# Fitting a nanobody to a tryptophan loop on a GntR regulator

A tryptophan sits in a loop near the N-terminus of a GntR family transcriptional regulator from Pseudomonadota. Its broad ring, together with nearby helices, formed the docking site for a designed nanobody. All structures and binding outcomes here were computer predictions, not measurements.

Target: MSSLANPSTPTPHWNPDAHADGNLREAIVQHIRIGIVSGQIAPDELLTVPSLSKSLGVSTTPIREALLELSNAGLIEPRRNRGFRVCSTSPKELEDLFSIRAQLESFALSLIEGCSEQEEAELHRLAKDVQASVEQGDTVGYVMTDRAFHQRLVSLAGNPKLTQLIMDLRNNMRLYGIETQAGRERQSKSVQEHFEMIRLICDGKSAVAAELVKPHILDWQPIFLEALKDAGGAA

Starting nanobody: QVQLQESGGGLVQAGGSLRLSCVASGRTFYFYTMVWFRQAPGKERKFVAAINIVGIDYAESVKGRFTISRDNAKNTVHLQMNSLKPEDTAVYYCHSENIFSGESYWGKGTQVTVSS

Predicted complex (target, then binder):
Amino acid sequence: MSSLANPSTPTPHWNPDAHADGNLREAIVQHIRIGIVSGQIAPDELLTVPSLSKSLGVSTTPIREALLELSNAGLIEPRRNRGFRVCSTSPKELEDLFSIRAQLESFALSLIEGCSEQEEAELHRLAKDVQASVEQGDTVGYVMTDRAFHQRLVSLAGNPKLTQLIMDLRNNMRLYGIETQAGRERQSKSVQEHFEMIRLICDGKSAVAAELVKPHILDWQPIFLEALKDAGGAA
Amino acid sequence: QVQLQESGGGLVQAGGSLRLSCVASGRTFYFYTMVWFRQAPGKERKFVAAINIVGIDYAESVKGRFTISRDNAKNTVHLQMNSLKPEDTAVYYCHSENIFSGESYWGKGTQVTVSS
């Protein structure tokens, strides 16, 4: 109707974050990945280079590269010739991912031979960041801070290849049901489990921590499967 | 449903300062471009400042005087307006647009009046 009432969003020339060379593409990948895995991007949402370039106010090259990286990771798939949509996850695929994660993350924790006072303080700070996000009901903050905590924790195993494998699985696993009542309750309980893992590892009880992390992961599975069943009716 | 509520407007003398806030209910602002617009009587709505996950932008007329910021935990965007001039007098509107879907919402506006 009237163009004077509802102007569009600003055009390009945004001042991007002050990151080093290549950081803009990486930042875009990380932000879009979080949007996909946290469910902030609808399953049928069409992601296109032109629309993201306009909405983010950046050139098409870093956008195109980011979408290709996410497609290669299996988080989005091409639709026709013009865009990408978020991939869905089957119940079987979800169960398989939980099974693999439980084994790999338990193995990583079992390799840890204690932690220094500096490492313990660092893990505590990261666990408190998760706690703060959970208490605030901040779903995106929860995903980001939970990722940071677990990355630091499994890195104590001293095996960068294992850390990479685990974090690739975590970062590319779409989450379901995390904003439901059951999901919120699981988030709160997971915070307590984070502090217990730190205590066990720093007390030299990494084998016990390795057994704790299995239900820490697997207790999410029925929540995800229920949310997937409700959305699709397939289960 | 996202609802936007602006606050912090009022009457201020030229050279003074005001801090506007825009609070969203319903959904996180993390993946939204948040924009302040202003509209003087009888004029079209004009861009003032914007913020999203990749950066910040300002209209030339307010650059150096206004600062936009966001508090993701509180789902709030602020506009700190310093060195106010009579020509800054307008209704200030908060606007949000989802960076993925283009879904957008407008607040009802808050009046800013700068007297000499």
């Amino acid at each position: 109707m009237s163009s004077l009432a509802n102007p569009s969003t600003p055009t390009p020339h945004w001042n991007p974050d002050a990151h080093a060379d290549g950081n803009l593409r990486e930042a875009i990948v990380q932000h879009i990945r979080i949007g996909i895995v946290s469910g902030q991007i609808a399953p049928d949402e069409l992601l296109t280079v032109p629309s993201l370039s306009k909405s983010l106010g950046v050139s098409t090259t870093p956008i195109r590269e980011a979408l290709l990286e996410l497609s290669n990771a299996g988080l989005i798939e091409p639709r026709r010739n013009r865009g990408f949509r978020v991939c869905s996850t089957s119940p079987k695929e979800l169960e398989d991912l939980f099974s693999i994660r439980a084994q790999l993350e338990s193995f990583a924790l079992s390799l840890i031979e204690g932690c220094s006072e500096q490492e313990e303080a660092e893990l505590h700070r990261l666990a408190k960041d998760v706690q703060a996000s959970v208490e605030q009901g901040d779903t995106v903050g929860y995903v980001m801070t939970d990722r940071a905590f677990h990355q630091r924790l499994v890195s104590l195993a001293g095996n960068p290849k294992l850390t990479q494998l685990i974090m690739d699985l975590r970062n590319n696993m779409r989450l379901y049901g995390i904003e439901t009542q059951a999901g919120r309750e699981r988030q709160s309980k997971s915070v307590q489990e984070h502090f217990e893992m730190i205590r066990l590892i720093c007390d030299g009880k990494s084998a016990v921590a390795a057994e704790l992390v299995k239900p820490h992961i697997l207790d999410w599975q029925p929540i995800f499967l229920e949310a997937l069943k409700d959305a699709g009716g397939a289960a | 449903q996202v609802q936007l509520q602006e606050s912090g407007g009022g009457l201020v003398q030229a050279g003074g300062s005001l801090r506007l806030s825009c609070v969203a209910s319903g959904r996180t602002f993390y993946f939204y471009t948040m924009v302040w617009f202003r509209q003087a009587p009888g004029k079209e709505r004009k861009f003032v400042a914007a913020i999203n996950i990749v950066g910040i932008d300002y209209a030339e007329s307010v650059k150096g005087r206004f600062t936009i910021s966001r508090d993701n935990a509180k789902n709030t965007v602020h506009l700190q307006m310093n060195s106010l001039k009579p020509e800054d007098t307008a209704v200030y509107y908060c606007h949000s647009e989802n960076i993925f879907s283009g879904e957008s919402y407008w607040g009802k506006g808050t009046q800013v009046t700068v007297s000499s």

Numbering runs sequentially along each chain, without an antibody scheme. The tryptophan was target W14. Each mutant was made from, and compared with, the parent sequence, meaning the best nanobody so far.

## CDR1 and CDR2 around H31 and W14

Y30L+F31L changed two CDR1 aromatics. Y30 had hydrogen-bonded to target H31 and touched V140 and M144, while F31 lay against target H31, I34, G35 and Q40. The pair reduced predicted binding. No reliable pose emerged, but leucines may cover this helical surface less fully than rings.

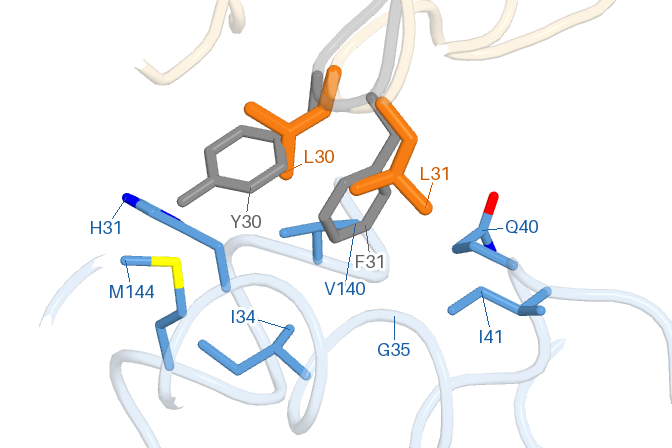
Y30L+F31L overlaid on the parent pose near target H31, I34 and M144, with old side chains gray, new ones orange and target residues blue. The close-ups each come from a single predicted structure, whose polar contacts are dashed; the text follows the consensus of the predictions, so the two can differ.

N52W+I53M altered CDR2, where N52 had rested on target W14 and I53 on target H31 and L56. This mutant was predicted to bind far less strongly, and its placement was uncertain. Tryptophan may have crowded W14, though either mutation could have been responsible.

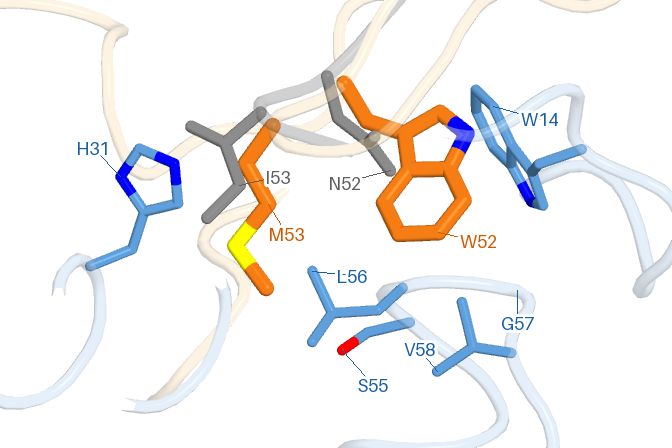
N52W+I53M overlaid on the parent pose beside target W14, H31 and L56.

I53T changed only the isoleucine touching target H31 and L56. The modelled complex weakened sharply and had no dependable pose. Threonine keeps the branch but is shorter, so it may have fallen short of those residues.

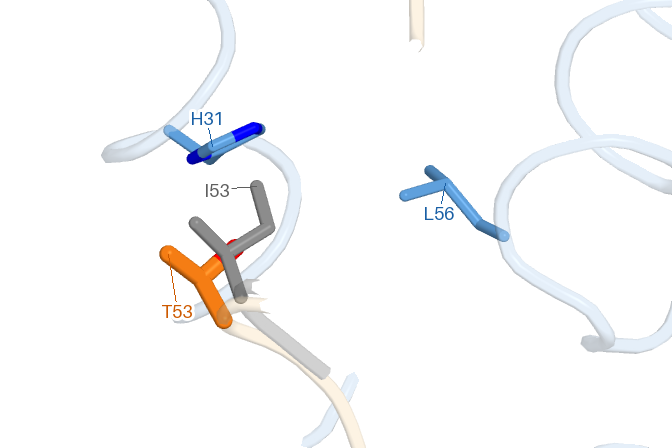
I53T with target H31 and L56.

V54R replaced the CDR2 valine that met target L56. It strongly disfavored predicted binding. The model could not settle on a pose, but a long, charged arginine probably suited the greasy patch around target L24, I28 and L56 poorly.

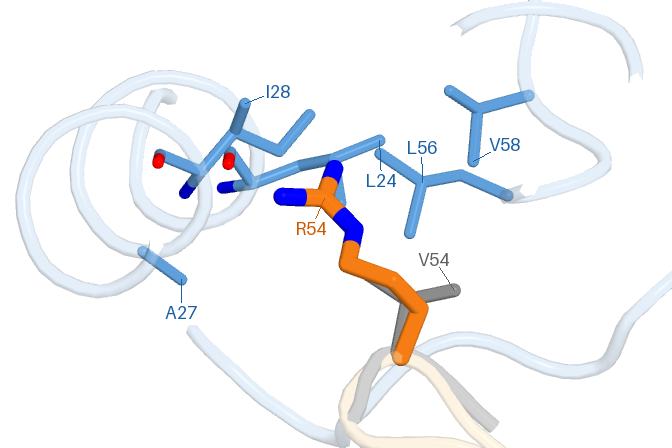
V54R overlaid on the parent pose among target L24, I28 and L56.

N52P changed just the asparagine beside target W14. Predicted binding fell steeply, leaving no trustworthy pose. Proline removes both the side-chain amide and the backbone NH, and may have bent CDR2 away from the ring.

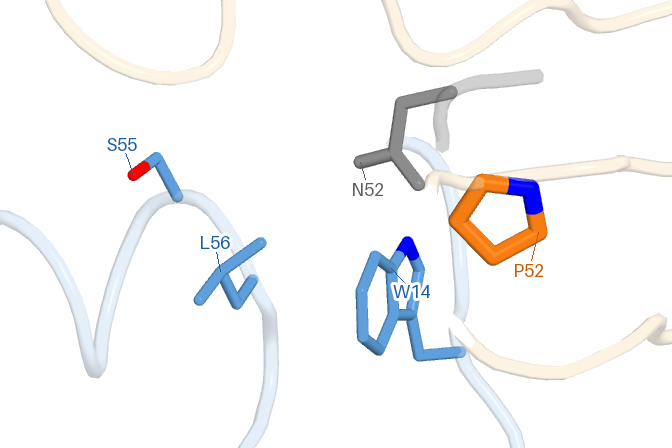
N52P with target W14, S55 and L56.

## The helical face and the loop backbone

Y30W+I56P changed the tyrosine spanning target H31, V140 and M144, and a CDR2 residue whose backbone hydrogen-bonded to that of target N15. The mutant was expected to bind less strongly, with its pose unresolved. Tryptophan lacks tyrosine's hydroxyl and proline cannot donate a backbone hydrogen bond, so either could have hurt.

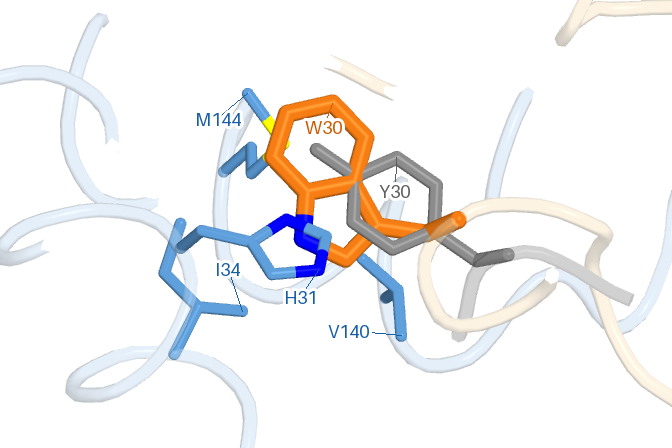
Y30W with target H31, I34, V140 and M144.

Y30Q+E97D altered the same tyrosine and a CDR3 glutamate with no lasting target contact. The computed complex weakened, and its geometry was unclear. Glutamine may have been a poor substitute for a ring against target V140 and M144, although E97D could have disturbed CDR3.

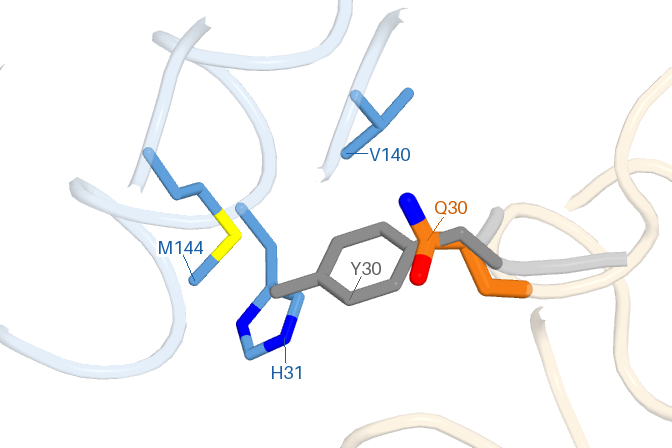
Y30Q with target H31, V140 and M144.

I56G+F100H changed the backbone partner of target N15 and the CDR3 phenylalanine nestled among target I32, I41, L47 and L52. Together they heavily disfavored predicted binding, and no convincing pose remained. Histidine is polar for such a pocket, and glycine may have loosened CDR2.

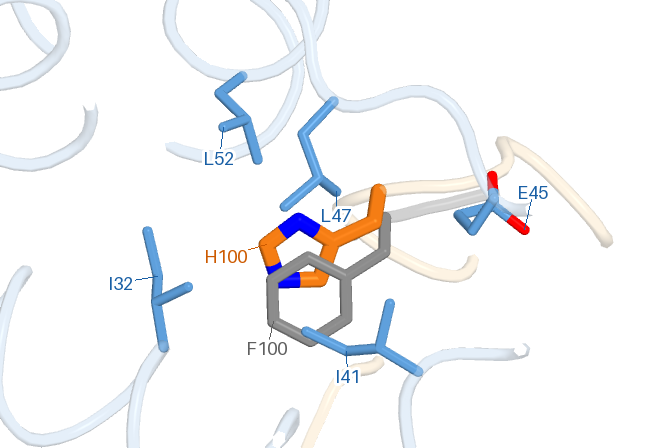
F100H overlaid on the parent pose among target I32, I41, L47 and L52.

## The surface between L56 and H31

V54I+I99E changed two residues that touched target L56, with I99 in CDR3 also making a backbone hydrogen bond to target S55. The pair improved predicted binding and became the parent sequence.

Binder I54 now touched target L24 as well as L56, and its backbone bonded to target H19. Binder E99 kept the old contacts and hydrogen-bonded to target H31. Elsewhere, binder F31 reached target V140, while binder Y30 lost its bond to H31 and I53 left L56. Fuller hydrophobic packing and a carboxylate partner for the histidine were both plausible contributors.

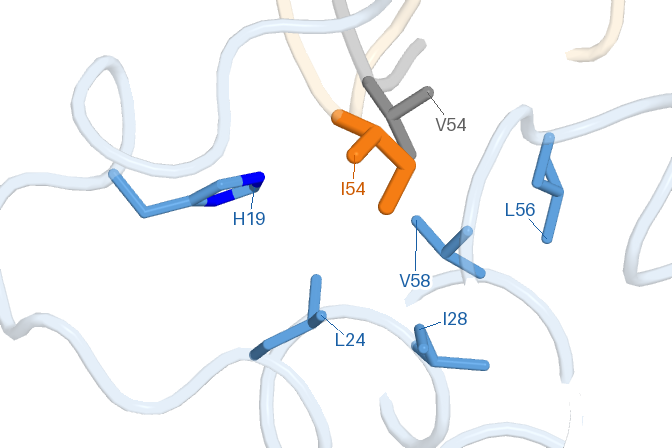
V54I with target H19, L24, I28 and L56.

## Along the N-terminal loop

N52M+G55K changed the asparagine on target W14 and a CDR2 glycine that only grazed target W14, N15 and H19. The mutant was predicted to bind much less strongly and could not be placed reliably. Two long side chains may have been too much beside this loop.

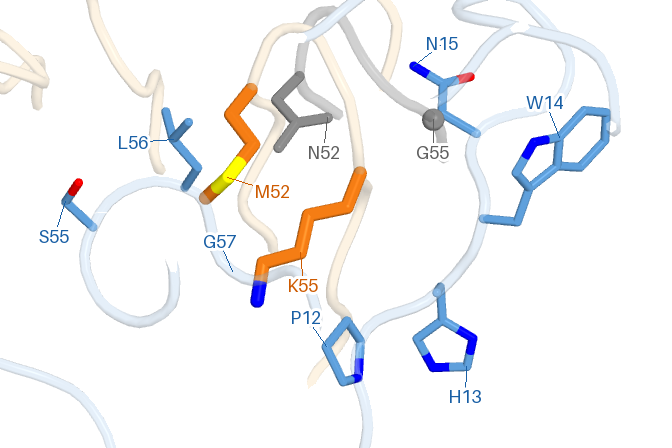
N52M+G55K with target P12, H13, W14 and N15.

Y30G+T33A trimmed CDR1, where Y30 lay on target H31, V140 and M144, and T33 on target W14. The modelled complex weakened greatly, with no clear pose. Removing side-chain bulk probably left gaps at one or both patches.

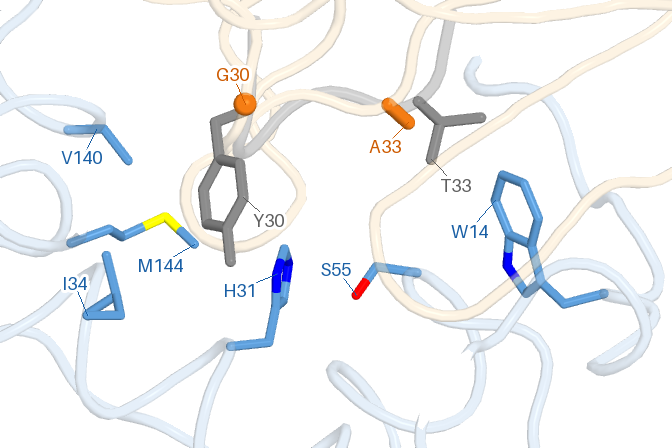
Y30G+T33A with target W14, H31, V140 and M144.

G55V alone added a side chain to the glycine skimming target W14, N15 and H19. It favored predicted binding and was carried forward.

The pose shifted, and the valine met target L4 and P12. Binder N52 and I54 gained backbone hydrogen bonds to target N15, and I54 traded target L24 for A27. A compact hydrophobic group may have filled space by the loop, or stiffened CDR2.

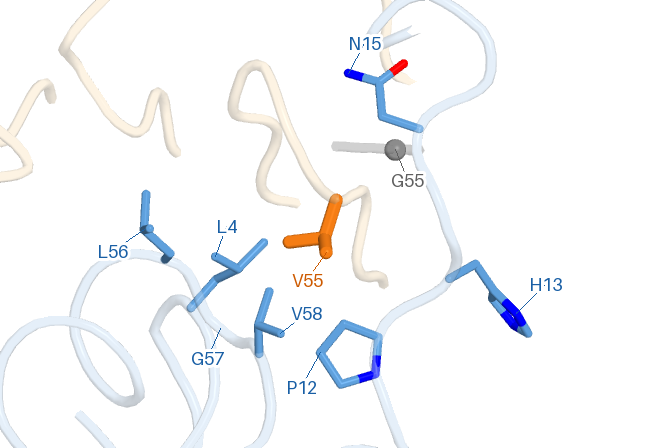
G55V with target L4, P12, H13 and N15.

Y32M+I56T changed a CDR1 tyrosine with no stable target contact and the isoleucine that now touched target N15 and paired backbones with H13. Predicted binding improved, making this the parent sequence.

The pose moved again. Binder M32 made no lasting contact, and T56 touched target A18. Binder T33 regained target W14 and framework F47 met P12, but V55 left P12 and the new bonds to N15 disappeared. Binder R27 also approached the like-charged target R184. These mixed changes did not clearly explain the gain or assign it to either mutation.

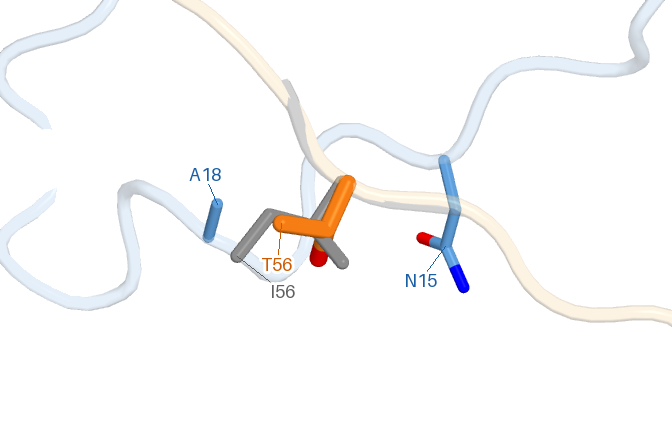
I56T with target N15 and A18, the old binder overlaid on the new pose.

## The rim at Q40 and the CDR2 contacts

I53Q+N98H changed an isoleucine that touched target H31 and bonded through its backbone to H19, plus a CDR3 asparagine that brushed target Q40. The mutant was predicted to bind about as strongly as the parent sequence and was not kept. Binder Q53 still touched H31 but lacked the H19 bond, H98 still brushed Q40, and F100 lost Q40. Reach may have mattered more than greasiness at position 53, since glutamine is polar but longer than threonine.

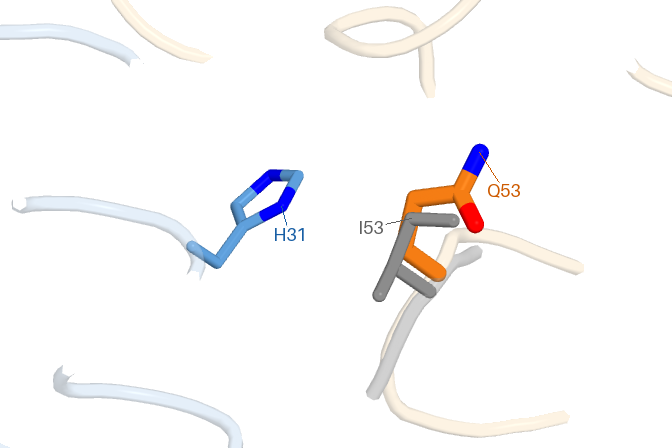
I53Q with target H31.

T28D changed a CDR1 threonine in glancing contact with target Q40. The computed complex weakened. The aspartate still only grazed Q40, but the pose shifted: binder T33 lost target W14, I54 its bond to H19, and D57 its contact with H13. The cost seemed indirect, and the local contacts did not explain the shift.

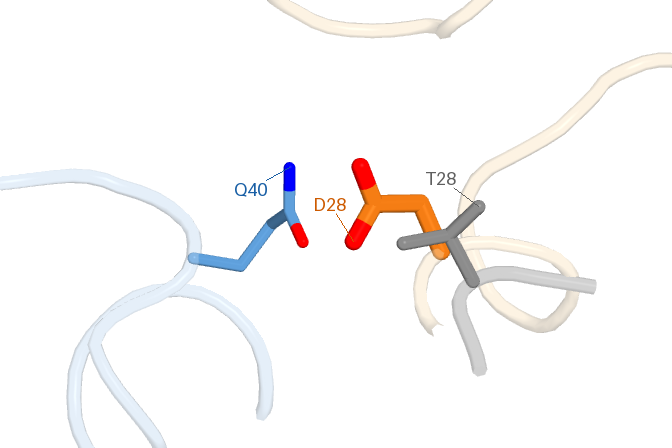
T28D with target Q40.

N52H+G102T altered the asparagine, which by now both touched target W14 and hydrogen-bonded to the backbone of target L56, and a CDR3 glycine marginally near target M1. The pair strongly disfavored predicted binding, leaving the pose uncertain. Histidine may not have reproduced the amide's fit, though G102T could also have strained CDR3.

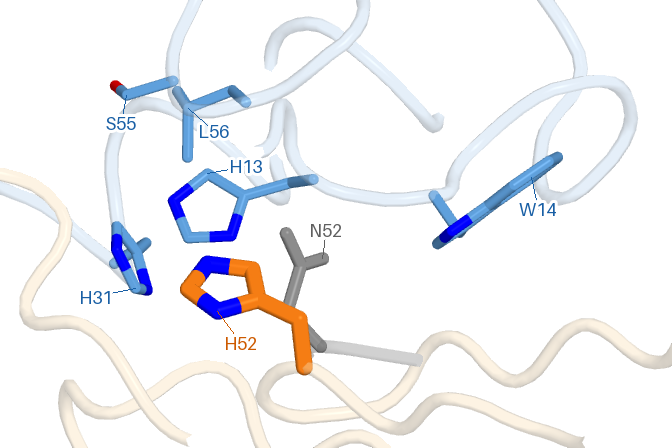
N52H with target W14, H31, S55 and L56.

I54H+N98L changed the isoleucine lying against target A27, I28 and H31, with its backbone bonded to H19, and the asparagine near target Q40. Predicted binding dropped greatly. Binder H54 kept the helix contacts but not the H19 bond, and L98 had no steady contact. Binder E99 no longer lay against H31 and F100 left Q40, although R27 moved away from R184. A polar ring probably suited this patch poorly, but N98L may have unsettled CDR3.

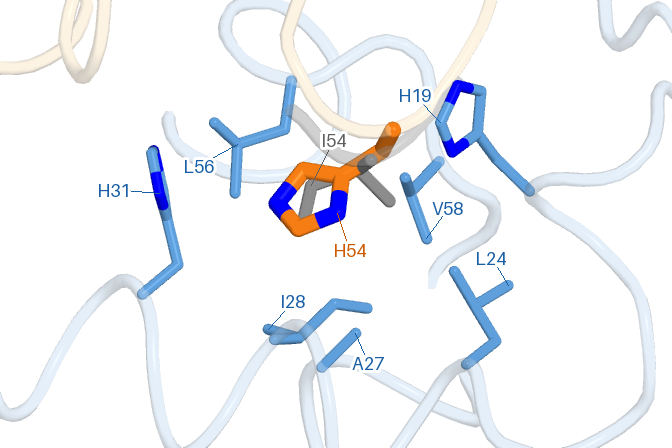
I54H with target H19, A27, I28 and H31.

## What this target wants

The best design carried Y32M+V54I+G55V+I56T+I99E. It was predicted to bind far better than the starting nanobody, with moderate confidence in the interface.

Final nanobody: QVQLQESGGGLVQAGGSLRLSCVASGRTFYFMTMVWFRQAPGKERKFVAAINIIVTDYAESVKGRFTISRDNAKNTVHLQMNSLKPEDTAVYYCHSENEFSGESYWGKGTQVTVSS

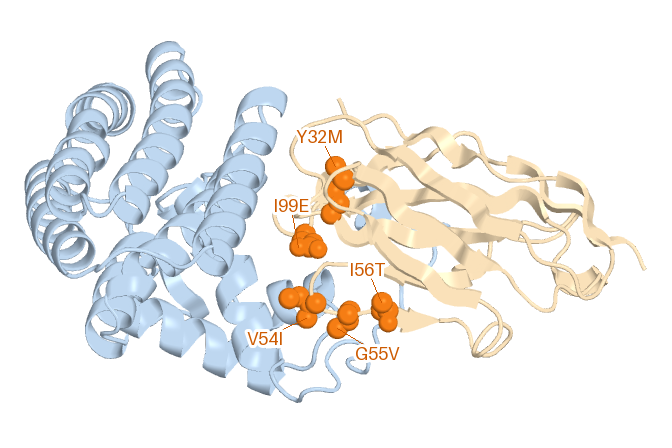
The final complex, with the target pale blue, the binder pale orange and side chains that differ from the start as orange spheres.

The predictions favored small side chains around target W14, supplied by binder T33, A50, N52, V55 and D57. Every mutant that replaced N52 fared far worse, though only proline was tested alone. Valine beat glycine at binder position 55.

On the helices, the predictions favored a branched hydrocarbon at binder position 54 and enough length at 53 to reach target H31. Binder E99 gave that histidine a hydrogen-bond partner, although it was only tested together with I54. Aromatics appeared to suit the flanks, with binder Y30 on target V140 and M144, F31 on I34, and F100 against I41 and L52. That evidence also came from paired mutations.

The clearest things to avoid in the binder were proline at 52, threonine at 53, arginine at 54 and aspartate at 28. Overall, the predictions favored keeping the aromatics and N52 while adding modest hydrophobic bulk at the tip of CDR2.